# Mutations in a nanobody directed at a Drosophila FKBP-type domain

The target is the FKBP-type peptidyl-prolyl isomerase domain of the 39 kDa FK506-binding nuclear protein from Drosophila melanogaster.

Target sequence: GKRVSVYYIGRLQSNNKTFDSLLKGKPFKFALGGGEVIKGWDVGVAGMKVGGKRVITCPPHMAYGARGAPPKIGPNSTLVFEVELKAVH

Starting binder, a 119-residue nanobody: DVQLVESGGGLVQAGGSLRLSCAASGFTFSDYFMYWGRQAPGKGREWVSGIDPSDGETAYAKSVKGRFTISRDNAKNTLYLQMNNLKPEDTALYYCARYKLLRVGSEYWGQGTQVTVSS

Predicted complex (target, then binder):
């Protein structure tokens, strides 16, 4: 229910290549559990405490599935995120 | 409102070329990842090629690599797909789509343009 702000690094599990990161500046804000983000984040960020860091592994069905998200994320990709919870609003 | 309108499809003989265009409106085109997908009759949707808005990185499905080239023109809000050395297997409805990483509901796609490759 609450809105949260995070920093993160996202990598492909297959080759450890970073496809996206946000480590400074305005954090990424979303309604936790609200369906605003991929399923793996709504599940994986739940229960984090402010200042906490968590590694979240998102299998394809919790991320982009068989279609992927070209060009950065190919079909059937497992994604690994390192997420830092900066705030709860 | 968001619109993506594809054009440039048609009937072409194997070995031929087509250039598809996708005219975008209703959103800040330069902020979005763009991609082409296709759907052959009776089959699921298959992504074909995509292009990153930030660094211009492109990716291609294995089946089209070396034959197709994706590009974008941010000044014209237009996405392109140059298709060379077309094969009958390339026959499909081709559609463009936009999205932003991580955010659900950001994906939007057009109605598509038909490409038919005769042998």
């Amino acid at each position: 229910g609450k809105r949260v702000s995070v920093y993160y690094i996202g990598r492909l599990q297959s080759n450890n290549k970073t496809f996206d990161s946000l480590l400074k500046g305005k954090p990424f804000k979303f309604a936790l559990g609200g369906g605003e983000v991929i399923k793996g984040w709504d599940v994986g960020v739940a229960g984090m405490k402010v200042g906490g860091k968590r590694v979240i592994t998102c299998p394809p069905h919790m991320a982009y599935g068989a279609r992927g998200a070209p060009p950065k994320i190919g079909p059937n990709s497992t994604l690994v995120f390192e997420v830092e919870l900066k705030a709860v609003h | 409102d968001v619109q993506l309108v594809e054009s440039g499809g048609g009937l072409v003989q194997a070995g031929g070329s087509l250039r598809l265009s996708c005219a975008a409106s209703g959103f800040t085109f330069s902020d979005y990842f763009m991609y082409w997908g296709r759907q052959a009759p009776g089959k699921g949707r298959e992504w074909v090629s995509g292009i990153d808005p930030s660094d211009g990185e492109t990716a291609y499905a294995k089946s089209v690599k070396g034959r197709f080239t994706i590009s974008r023109d941010n000044a014209k809000n237009t996405l392109y797909l140059q298709m060379n050395n077309l094969k009958p297997e390339d026959t499909a409805l081709y559609y463009c789509a936009r999205y932003k990483l991580l955010r659900v509901g950001s994906e939007y796609w057009g109605q598509g343009t038909q490409v038919t490759v005769s042998s």

The target site centers on a hydrophobic pocket lined by Tyr8, Phe28 and Phe81 from strands, Trp41 from a helix, and Ile38 and Tyr64 from loops. Beside it, a target loop presents Ala69, Pro70 and Pro71 between the positively charged Arg67 and Lys72. The starting binder reaches the pocket with CDR3 and meets the loop with all three CDRs and its framework. Numbering is sequential along each chain and follows no antibody scheme. All structures here are modeled, and every binding effect is a prediction drawn from them.

Step 1. The CDR2 variant Ser54Lys/Glu57Ala is predicted to be affinity-preserving, and the starting design remains the current lead. Lys54 forms a salt bridge with target Asp20, where serine had no stable contact. Ala57 gives up the glutamate's packing and salt bridge with target Lys72, and binder Phe33 also loses contact with that lysine. The gain and the losses may cancel.

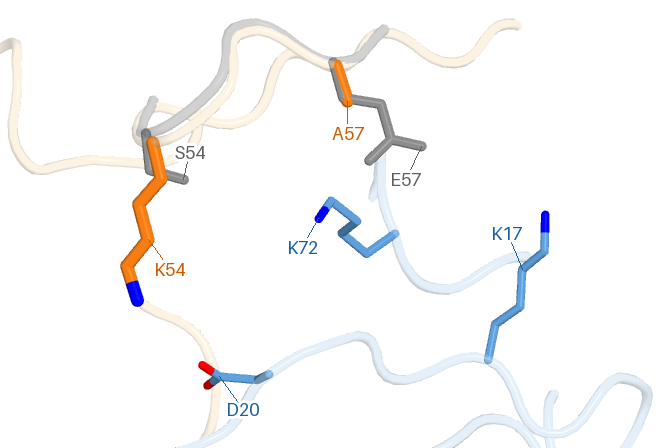
Ser54Lys and Glu57Ala, with old side chains in gray, new ones in orange, and target Lys17, Asp20 and Lys72 in blue. Here and below, any dashes link polar atoms that lie close in one sampled model; the text goes by what most predictions agree on, which may be fewer bonds.

Step 2. Predicted binding with Asp31Lys, Pro53Ala and Lys100Trp, one in each CDR, worsens, and the set is dropped. None of the original residues holds a steady contact with the target. The variant cannot be placed reliably, so contacts do not explain the loss.

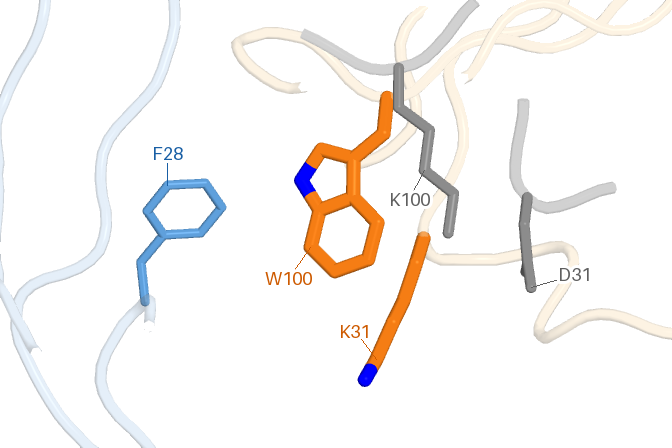
Asp31Lys and Lys100Trp, shown with target Phe28.

Step 3. Against the target, the form carrying Glu57Trp and Ala59Met in CDR2 and Arg103Val in CDR3 is predicted to perform worse than the current lead. In the lead, Glu57 pairs with target Lys72, Ala59 rests on target Pro71, and Arg103 lies against target Phe28 while hydrogen-bonding to the backbone of target Lys29. The variant has no dependable bound model and is discarded. Lost polar contacts or added bulk beside the loop could each be responsible.

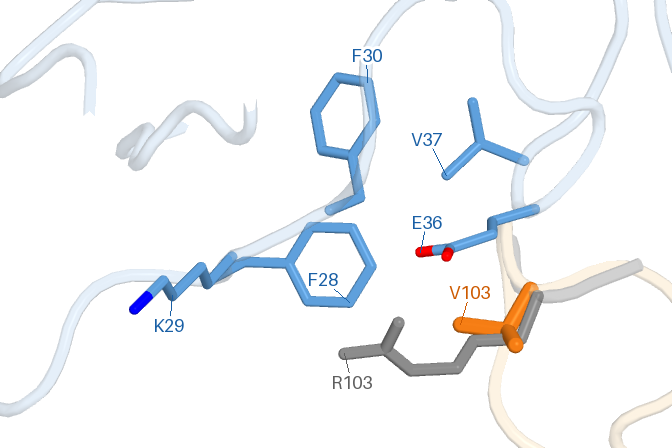
Arg103Val, shown with target Phe28, Lys29, Phe30, Glu36 and Val37.

Step 4. Pro53Gly in CDR2 is predicted to be slightly beneficial for binding, and it enters the current lead. Neither residue makes a lasting target contact. Glycine may let CDR2 settle more easily than rigid proline does, but the contacts offer no explanation.

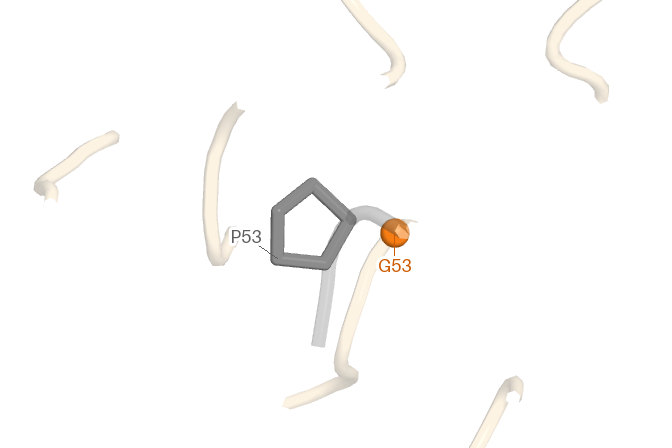
Pro53Gly, with no target residue near enough to be drawn.

Step 5. With Thr58Ile in CDR2 and Leu101Met in CDR3 applied, binding is expected to be enhanced, and both are carried forward. Met101 keeps the leucine's contacts with target Phe19, Asp20, Tyr64 and Ile73, and its longer, flexible chain also reaches target Lys72. Binder position 58 only grazes target Pro71 in either form. The added contact may help, but this step does not separate the two mutations.

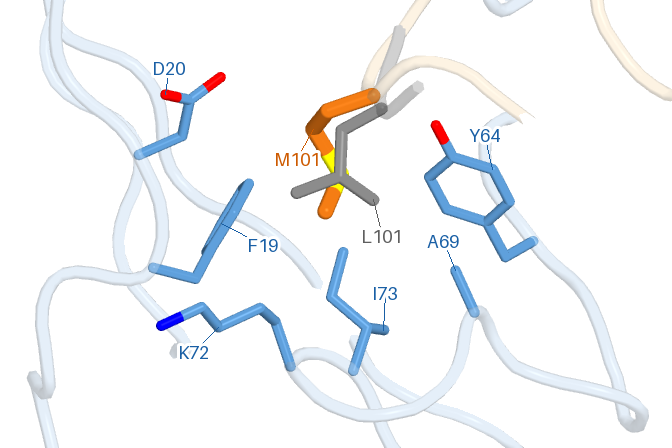
Leu101Met among target Phe19, Asp20, Tyr64, Lys72 and Ile73.

Step 6. As a result of Leu102Tyr in CDR3, predicted affinity decreases sharply, and leucine stays. Leu102 fills the pocket against target Tyr8, Phe28, Ile38, Trp41 and Phe81, while its backbone hydrogen-bonds to target Tyr64 and to the backbone of target Ile38. The tyrosine variant finds no reliable binding position. Its rigid ring and polar hydroxyl probably fit poorly in this largely nonpolar space.

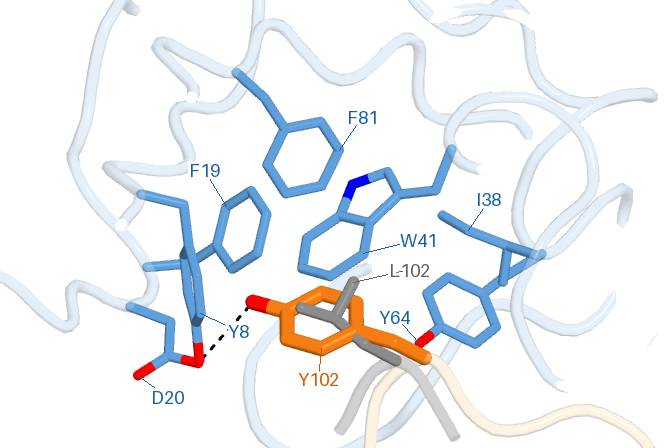
Leu102Tyr among target Tyr8, Ile38, Trp41, Tyr64 and Phe81.

Step 7. The variant combining Phe33Asn in CDR1, Ser54Lys in CDR2 and the CDR3 reversion Met101Leu is predicted to be affinity-enhancing, and it becomes the current lead. Lys54 again bridges to target Asp20, while Asn33 gives up the phenylalanine's packing against target Pro71 and Lys72. Leu101 lacks the methionine's contacts with target Lys72 and Ile73. Binder Asp52 trades its salt bridge with target Lys72 for contact with target Pro71, which binder Glu57 loses. The new charge pair may contribute, although it brought no net gain in step 1 and no mutation is isolated here.

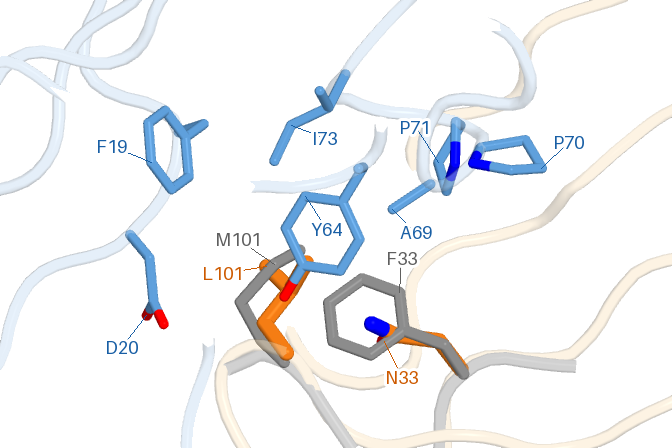
Phe33Asn and Met101Leu, shown with target Phe19, Asp20, Tyr64, Pro70, Pro71 and Ile73.

Step 8. Modeled binding with Gly50Tyr in CDR2 worsens greatly, and glycine is retained. Gly50 only brushes target Pro70 and Pro71, whereas tyrosine presses against target Pro71 and Lys72. Binder Tyr35 and Trp47 lose their packing against target Pro70, and Trp47 replaces binder Asp52 on target Pro71. Salt bridges appear from binder Asp52 to target Lys72 and from binder Arg103 to target Glu36, but they do not compensate. The ring probably pushes the target loop out of its seat on the nanobody.

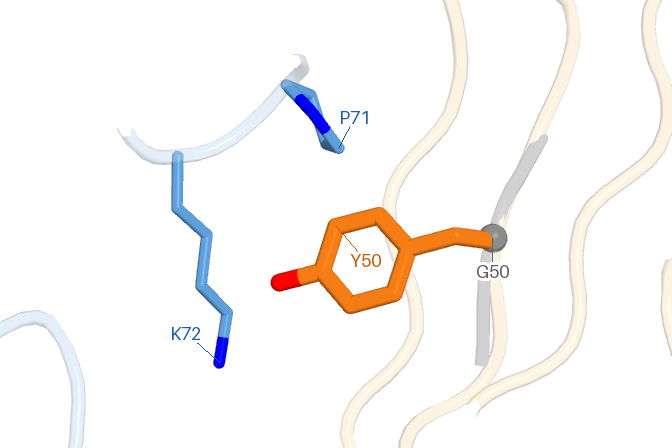
Gly50Tyr beside target Pro71 and Lys72, with the old binder laid onto the new pose.

Step 9. Against the target, the form with Thr28Ser in CDR1 and the CDR2 reversion Ile58Thr is computed to perform slightly worse than the current lead, and it is set aside. Binder position 28 has no steady contact in either form, and position 58 still only skims target Pro71. Binder Tyr35 exchanges packing against target Pro70 for a hydrogen bond to target Arg67, and binder Tyr99 loses its bond to the backbone of target Ala69. Contact with target Pro71 also passes from binder Asp52 to Glu57. Together with step 5, this suggests an indirect benefit from Ile58, although that position never changes alone.

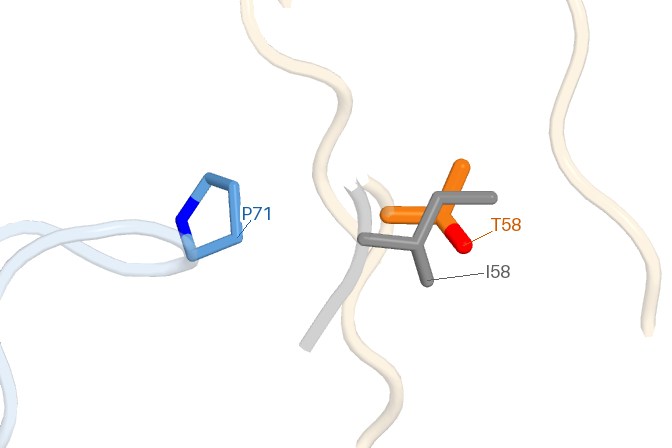
Ile58Thr beside target Pro71.

Step 10. Glu107Trp in CDR3 is predicted to be beneficial for binding relative to the current lead, and it is adopted. The glutamate's salt bridge with target Arg67 gives way to tryptophan packing against target Arg67 and Ala69. Binder Val104 also gains contact with target Ile38, and binder Glu57 with target Pro71. A broad indole ring can lie along an arginine side chain, and such packing plausibly offers more here than the charge pair does.

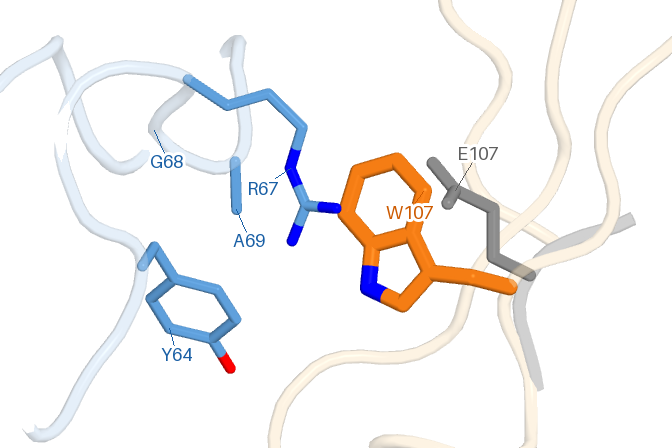
Glu107Trp beside target Tyr64, Arg67, Gly68 and Ala69.

Step 11. With Val104Asn applied in CDR3, binding is expected to be maintained, and the current lead keeps valine. Both residues touch target Glu36 and Val37 and share a main-chain hydrogen bond with that glutamate. Asparagine loses contact with target Ile38 but hydrogen-bonds to the backbone of target Gly35 and Val37, while binder Trp107 gains contact with target Tyr64. Polar bonding appears to offset the lost nonpolar packing.

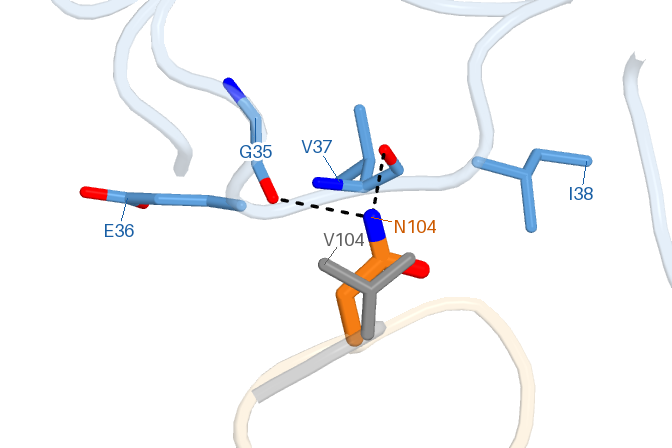
Val104Asn beside target Gly35, Glu36, Val37 and Ile38.

Step 12. As a result of Asp55Glu in CDR2 with Tyr99Trp and Leu102Phe in CDR3, computed affinity decreases steeply, and none is kept. In the current lead, Asp55 pairs with target Lys72, Tyr99 hydrogen-bonds to the backbone of target Ala69 and Pro70, and Leu102 occupies the pocket. No trustworthy bound arrangement emerges for the variant. Crowding by Phe102 would agree with step 6, but loss of the Tyr99 hydroxyl or the longer Glu55 could also matter.

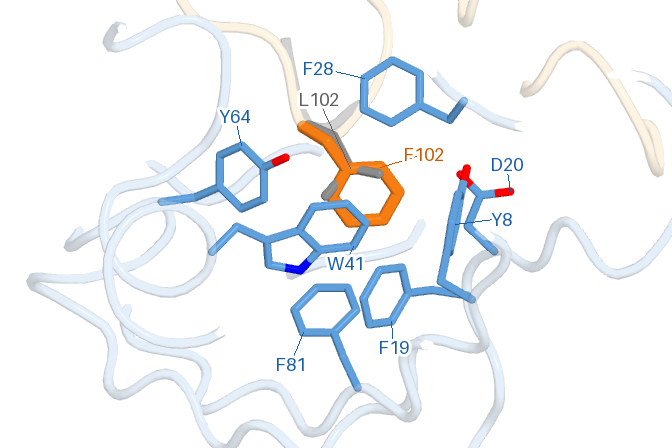
Leu102Phe among target Tyr8, Phe28, Trp41, Tyr64 and Phe81.

Step 13. The CDR3 variant Leu102Val is predicted to be affinity-lowering and is not retained. Valine preserves both backbone hydrogen bonds and the contacts with target Phe28, Trp41 and Phe81. It gains target Val37 but no longer packs against target Tyr8 or Ile38. New contacts from binder Leu101 to target Ile73 and from binder Arg103 to target Glu36 do not make up the difference. The shorter side chain probably underfills the pocket.

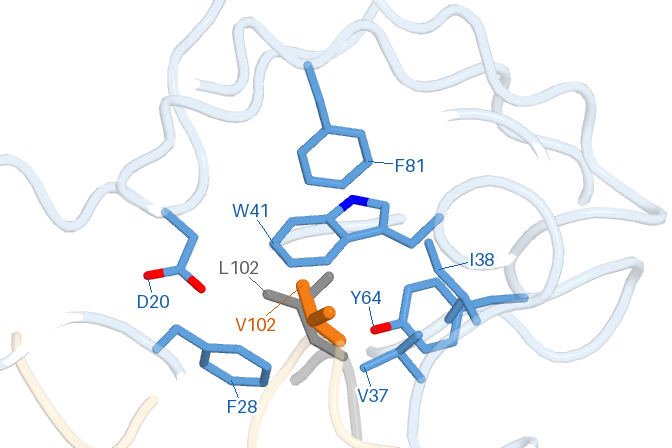
Leu102Val among target Phe28, Val37, Ile38, Trp41 and Phe81.

Step 14. Predicted binding with Arg103His in CDR3 worsens, and arginine stays. Histidine still lies against target Phe28 but lacks the hydrogen bond to the backbone of target Lys29. It is probably too short to make both contacts at once.

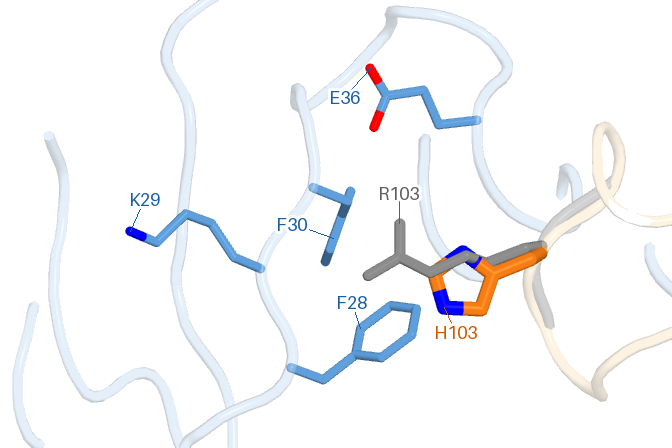
Arg103His beside target Phe28, Lys29, Phe30 and Glu36.

The best design overall is the lead from step 10, which carries Phe33Asn, Pro53Gly, Ser54Lys, Thr58Ile and Glu107Trp. It is predicted to bind far better than the starting design, with moderate confidence in the modeled interface.

Final sequence: DVQLVESGGGLVQAGGSLRLSCAASGFTFSDYNMYWGRQAPGKGREWVSGIDGKDGEIAYAKSVKGRFTISRDNAKNTLYLQMNNLKPEDTALYYCARYKLLRVGSWYWGQGTQVTVSS

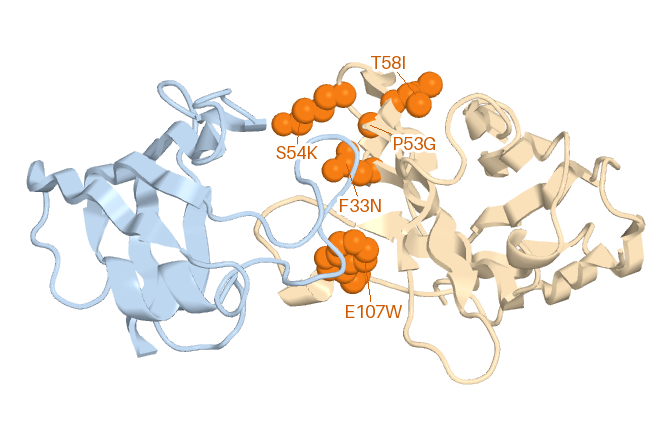
The whole final complex, with the target in pale blue, the binder in pale orange, and side chains that differ from the start as orange spheres.

At the pocket, the predictions favor a medium-sized aliphatic anchor, binder Leu102, whose backbone bonds to target Ile38 and Tyr64. Next to it they favor a long hydrogen-bond donor, binder Arg103, that lies on target Phe28 and reaches the backbone of target Lys29. Binder position 104 accepts valine or asparagine, both bonded through the main chain to target Glu36, and position 101 appears to accommodate leucine or methionine.

Along the target loop, the predictions favor tryptophan over glutamate at binder position 107, against target Arg67 and Ala69. The best model also keeps binder Tyr99 bonded to the loop backbone, binder Tyr35 and Trp47 against target Pro70, and the acidic binder Asp55 and Glu57 paired with target Lys72, with Glu57 also reaching target Lys17. Support for binder Lys54 is less certain, since its bridge to target Asp20 is not among the final contacts. The predictions argue against tyrosine, valine and possibly phenylalanine at binder position 102, histidine at 103, and a bulky ring at 50, where the target's prolines appear to need room.